# Designing a Minibinder for MutT

The target is the DNA mismatch repair protein MutT from the Terrabacteria group, possibly a single domain of it: MGYVEEIRHFIGKRPLLLPGAIVLVFDATQRILLQQRLDGSWGLPGGVMEPGESCEETARREVFEEAGLTLGALELVGVLSGEDQHVFCLNGDEVYSVTVAYATREFTGELVVDFTESLAMRFFAPDELPRTEMTRNARHVVDKYSEDATRM

The starting binder has 88 residues: GPSRLELAVALLLVKGMYESRRKAQRKGRQISDEQINSAIYRIVRQKIAALGPEALRFLDEAYERYKDYSDEELERAVRELERELGLQ

The site combines acidic target residues (E62, E66, D114, E117) with nonpolar ones (L38, V87, C89, F115, L119). The binder meets it with its first two helices and the loop between them. All structures and outcomes here are computed predictions, and none comes from an assay.

Each trial mutates the working design, the best binder so far, and is compared with it.

## The loop and its flanking helices

Binder S20, in helix 1, rests against target T116 and hydrogen bonds to its backbone, while binder I31, in the loop, contacts target L38 and D39. Is any binding penalty predicted from S20->I with I31->W?

Yes, a penalty. The variant has no reliable docked position. Both side chains grow, so crowding is plausible, but neither mutation can be singled out.

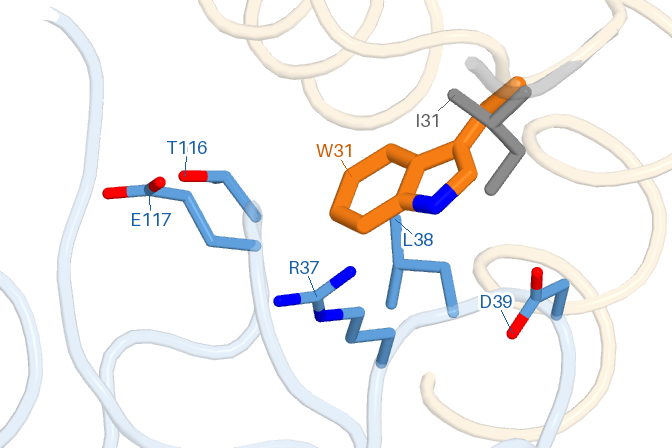
I31->W, laid onto the earlier design's pose near target L38 and D39, with the old side chain gray, the new one orange and target residues blue. These views use one predicted model apiece and draw its polar contacts as dashes; the description keeps to bonds found in a majority of the models.

Binder K27, in helix 1, forms salt bridges with target E62 and E117, and Q30, in the loop, touches target V87 and C89. Is K27->R with Q30->P expected to improve binding, or is it a liability?

It's a predicted liability, and the binding mode becomes uncertain. Arginine keeps the charge but changes its shape, and proline restricts the backbone. Either could disturb the fit.

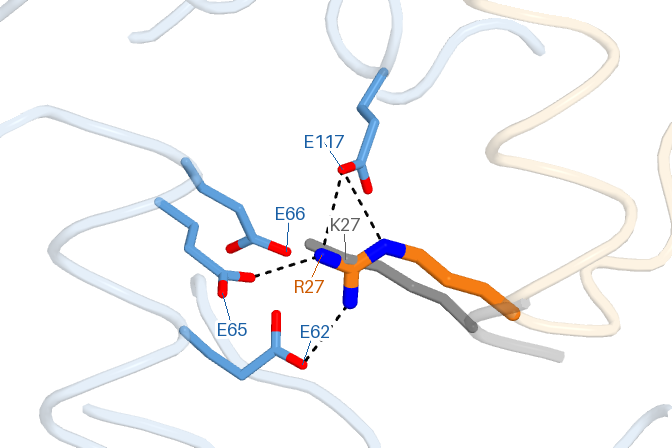
K27->R with target E62, E65, E66 and E117.

In the loop, binder R29 pairs with target E66 but also sits near the like charge of target R37. Is predicted binding lower or higher after R29->W?

Lower, with no dependable placement on the target. Tryptophan removes the repulsion along with the salt bridge, and this loop may be unable to seat the large ring.

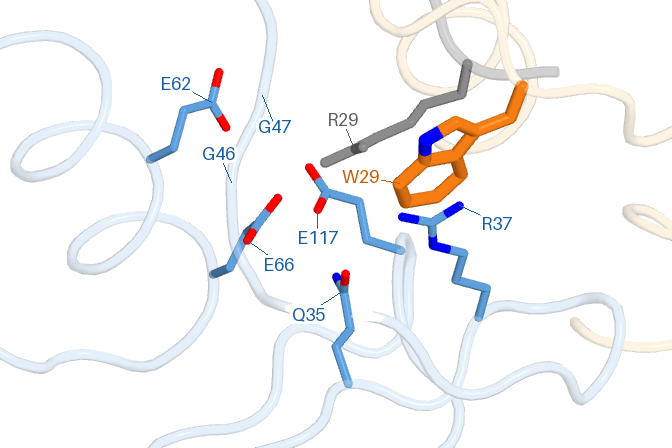
R29->W with target Q35, R37, E66 and E117.

Binder A39, in helix 2, lies against target L38. Is A39->V likely to make the binder stickier?

No, likely less sticky, and its position is left in doubt. Valine may be too bulky here, and it suits a helix less well than alanine.

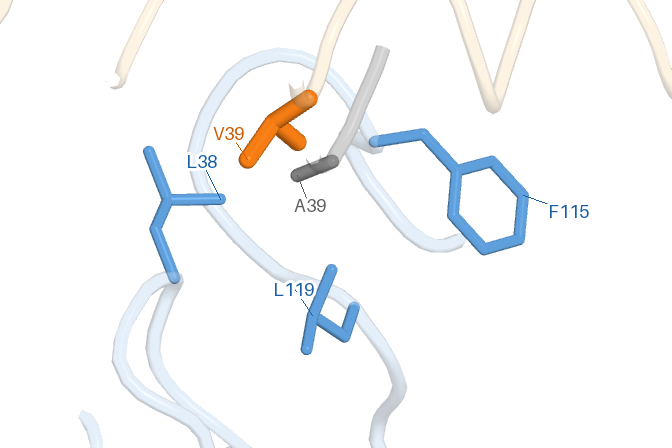
A39->V with target L38, F115 and L119.

Binder G28, in the loop, has no steady target contact, and its neighbor R29 lies by target E66 and R37. Would G28->L with R29->W be a gain or a loss for modelled binding?

A gain, and both mutations enter the working design. L28 nestles against target L18 and V95, and W29 lies along target Q35, R37 and E117. Binder K27 gains a hydrogen bond to the target's G46 backbone and binder I36 reaches target L38, though a few other packing contacts lapse.

Since R29->W alone loses ground, G28->L makes the difference, perhaps by anchoring the loop so that the ring can settle. The leucine is not tested by itself.

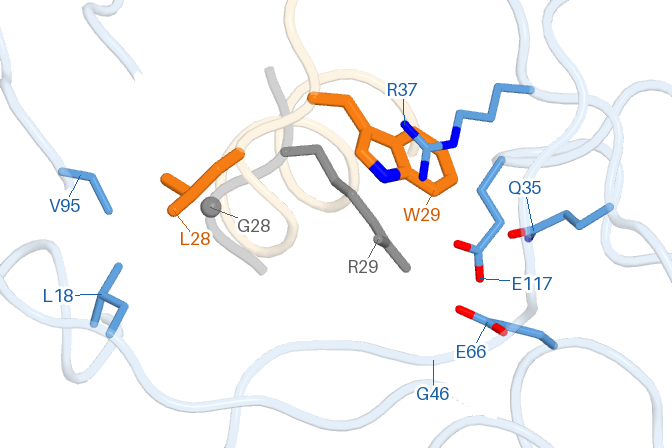
G28->L and R29->W with target L18, V95, Q35, R37 and E117.

## Beside the target's F115 and T116

Binder I43, in helix 2, leans on target F115. Is predicted binding preserved in the I43->N variant?

No, it's reduced. N43 hydrogen bonds to the F115 backbone, and the binder's loop adds contacts with target C89 and L90. These apparently fail to repay the lost nonpolar packing, perhaps because asparagine must shed water to bind.

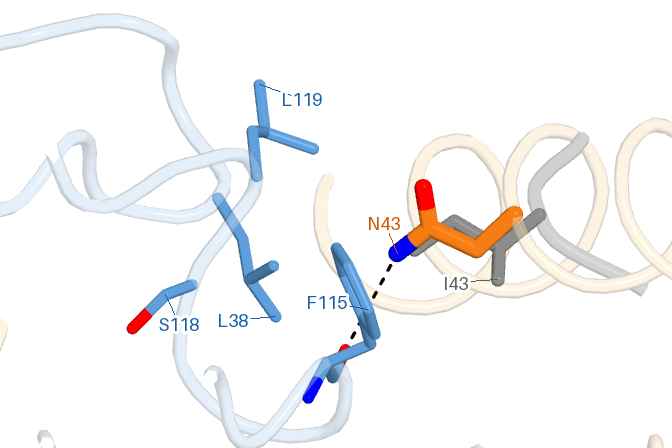
I43->N with target F115, S118 and L119.

Binder E19, in helix 1, only grazes target T116. Is any binding penalty predicted from E19->Q?

None, and no bonus either, so E19 stays. Glutamine makes the same faint contact, suggesting that the charge matters little.

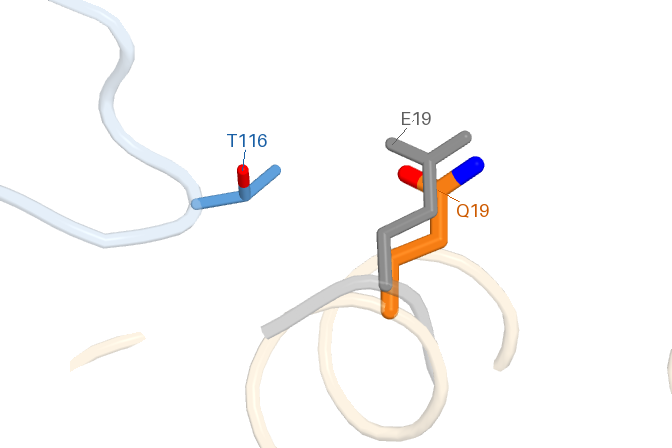
E19->Q with target T116.

Binder E19->D shortens that same side chain beside target T116. Is it expected to improve binding, or is it a liability?

Neither; it's predicted to be neutral and is not kept. Aspartate makes no steady contact, so the original touch probably contributes little.

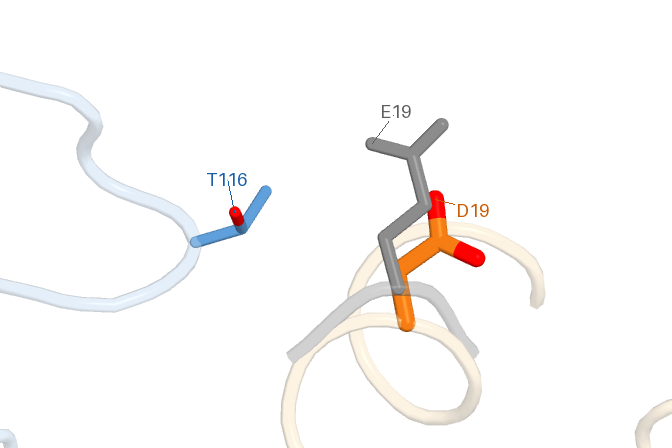
E19->D with target T116.

## The acidic patch and the L38 surface

Binder K27 now bridges to target E62, E66 and E117 and hydrogen bonds to the G46 backbone, while binder Q30 touches target V87. Is predicted binding lower or higher after K27->R with Q30->F?

Much lower, with no trustworthy docking. Both pairs containing arginine at 27 fare poorly, hinting that lysine fits this cluster better. Both also replace Q30, however, so the cause stays open.

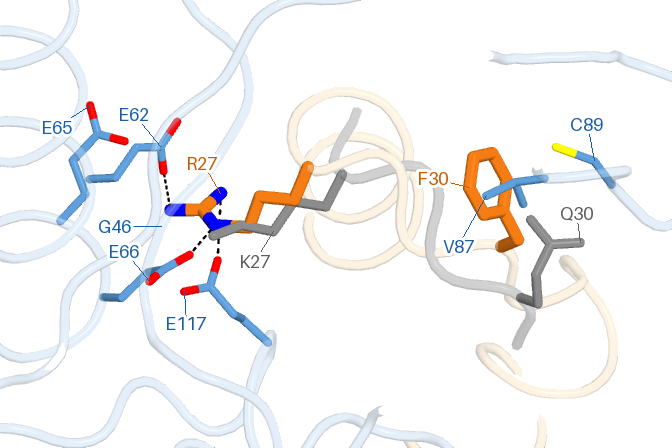
K27->R and Q30->F with target E62, E66, E117, V87 and C89.

Binder K23, in helix 1, forms a salt bridge with target D114, hydrogen bonds to T116 and lies against T116 and E117. Binder I31 touches target D39. Is K23->R with I31->L likely to make the binder stickier?

No, likely far less sticky, and the modelled complex becomes unreliable. Both swaps preserve chemical character, so exact shape may matter at one or both positions.

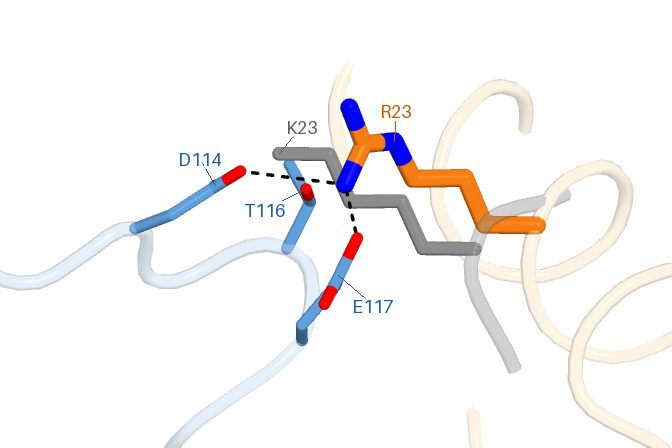
K23->R with target D114, T116 and E117.

Binder S20 hydrogen bonds to the target's T116 backbone, and binder A39 sits against target L38. Would S20->N with A39->E be a gain or a loss for modelled binding?

A large loss, with no clear binding mode. Asparagine may crowd T116, or glutamate may force a charge against the leucine.

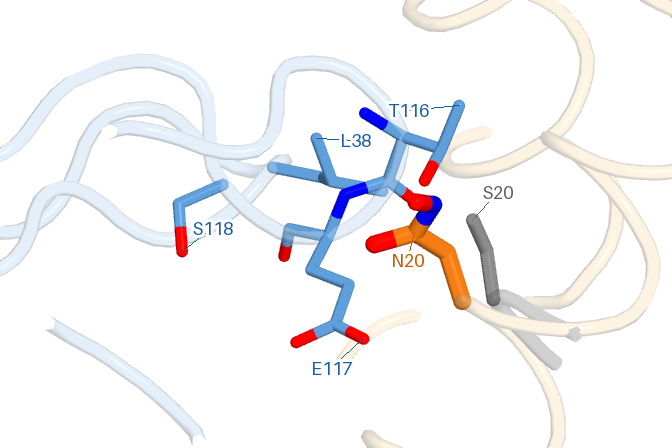
S20->N with target L38, T116, E117 and S118.

Binder K23 engages target D114, T116 and E117, while A39 meets target L38. Is predicted binding preserved with K23->A and A39->I?

No, it's greatly reduced, and the binder has no convincing placement. Alanine cannot make lysine's polar bonds, and isoleucine adds branched bulk where valine already does badly. Both could contribute.

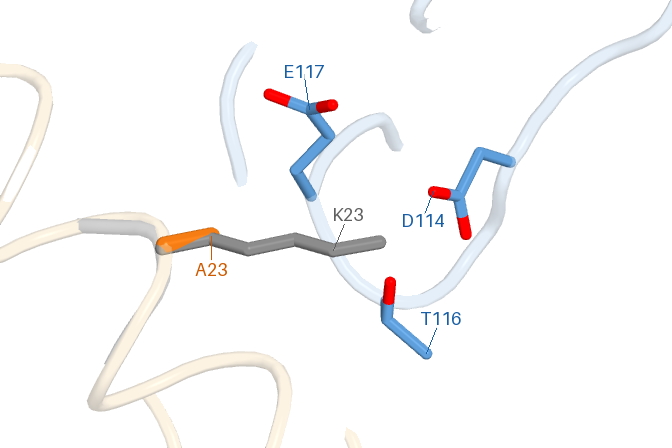
K23->A, laid onto the earlier design's pose, with target D114, T116 and E117.

Binder Q25, in helix 1, just brushes target E5, and A39 contacts target L38. Is any binding penalty predicted from Q25->E with A39->Q?

Yes, a heavy one, and the docking is uncertain. E25 could repel E5, but every variant that enlarges residue 39 has lost ground, which points to limited room there.

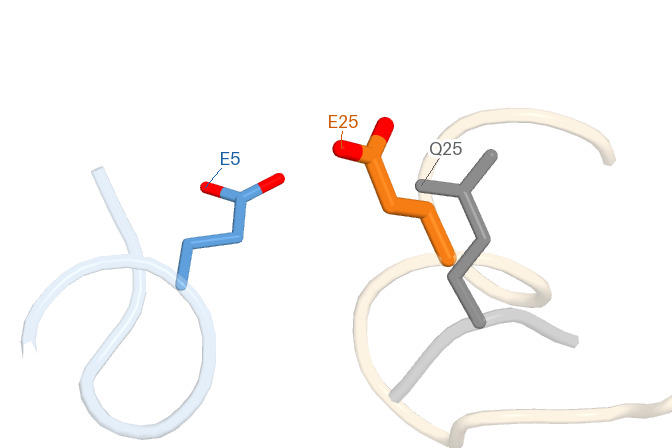
Q25->E with target E5.

Binder I36, in helix 2, also rests on target L38. Is I36->Y expected to improve binding, or is it a liability?

It's a predicted liability, leaving no well-defined complex. The aromatic ring may not fit where isoleucine does.

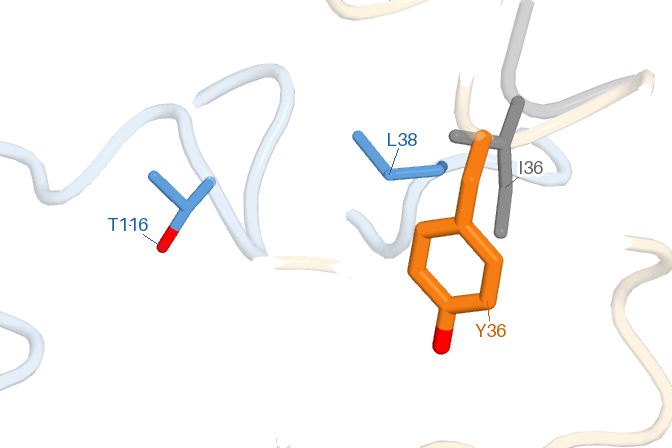
I36->Y with target L38 and T116.

## Along the two helices and back to the loop

Binder I43 sits against target F115. Is predicted binding lower or higher after I43->Y?

Neither; it's essentially the same, and isoleucine stays. Y43 keeps the F115 contact, and the binder's loop adds contacts with target C89, L90 and L38 without net benefit. Together with the asparagine trial, this suggests that position 43 needs nonpolar surface but allows different shapes.

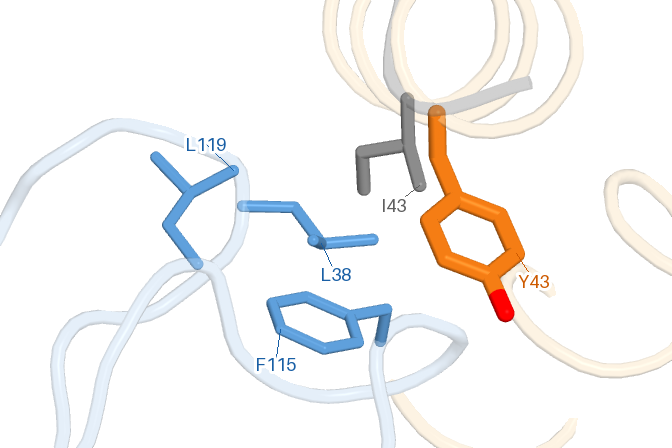
I43->Y with target L38, F115 and L119.

Binder S20 touches target T116 and hydrogen bonds to its backbone. Is S20->G likely to make the binder stickier?

Yes, likely stickier, and glycine joins the working design. The hydrogen bond disappears and only a faint contact with T116 remains, so the contacts alone don't explain the gain. Removing the side chain may relieve crowding, consistent with the poor results for pairs containing isoleucine or asparagine here.

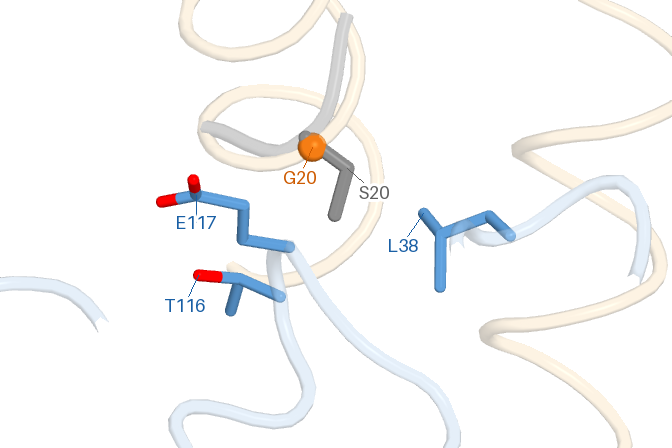
S20->G with target L38, T116 and E117.

Binder Q25 now has no steady target contact, and the binder's own Q35, in helix 2, skims target L38 and D39. Would Q25->R with Q35->V be a gain or a loss for modelled binding?

A gain, and both are carried forward. V35 settles against target D39, while R25 makes no lasting contact. Binder K23 gains packing against target E117, and binder R22 loses its salt bridge to target E5. Valine's closer fit may help, as may extra positive charge near an acidic target, but their shares cannot be separated.

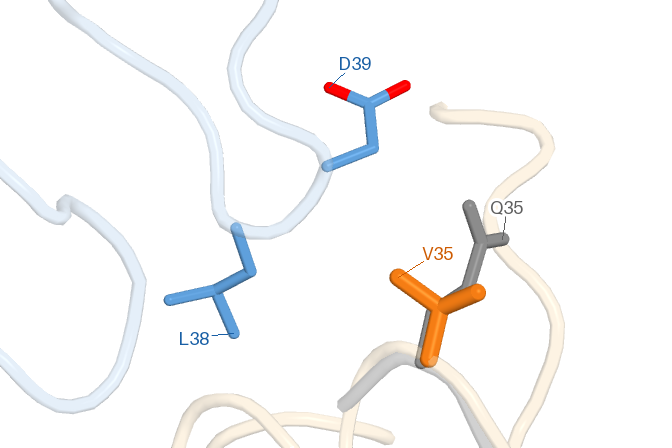
Binder Q35->V with target L38 and D39.

Binder R26, in helix 1, sits near the like charge of target R61. Binder Q30 touches target V87 and C89 and hydrogen bonds to the L90 backbone. Is predicted binding preserved with R26->E and Q30->D?

No, it's sharply reduced. E26 only grazes target G2 and V48, forming no salt bridge with R61. D30 keeps the hydrogen bond and touches C89 and L90, but loses V87. Even with binder K27 newly packed against target E66, two added negative charges probably suit this acidic site poorly.

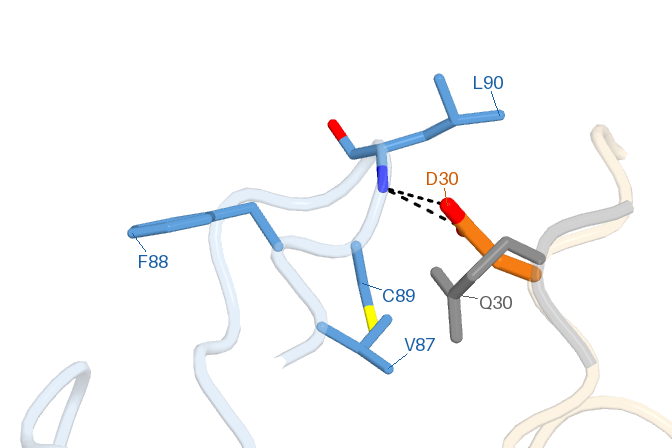
Q30->D with target V87, F88, C89 and L90.

## What MutT wants from a binder

The best design carries S20->G, Q25->R, G28->L, R29->W and Q35->V. It is predicted to bind far better than the start, with a confidently modelled interface.

Its sequence is: GPSRLELAVALLLVKGMYEGRRKARRKLWQISDEVINSAIYRIVRQKIAALGPEALRFLDEAYERYKDYSDEELERAVRELERELGLQ

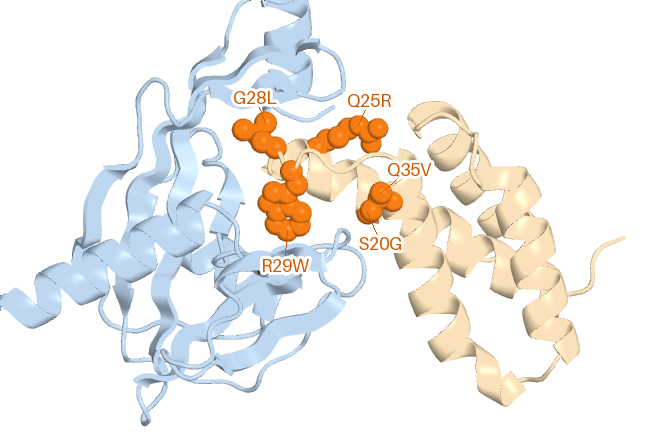
The whole final complex, with the target pale blue, the binder pale orange and side chains that differ from the start as orange spheres.

The predictions favor two binder lysines facing the target's acids: K23 at D114, and K27 among E62, E66 and E117. Every variant replacing either does worse, though always alongside another mutation. In the loop, they favor leucine at 28 against target L18 and V95, tryptophan at 29 when that leucine accompanies it, and keeping Q30 by target V87, C89 and L90.

They also favor compact nonpolar side chains along target L38 and D39, namely binder I31, V35, I36 and A39, and a sizable nonpolar one at 43 against target F115. Binder position 20 does best as glycine, while 19 tolerates the similar residues tried.

The changes to avoid, by these predictions, are extra bulk at binder positions 20, 36 and 39, a small polar residue at 43, and probably more negative charge around the loop.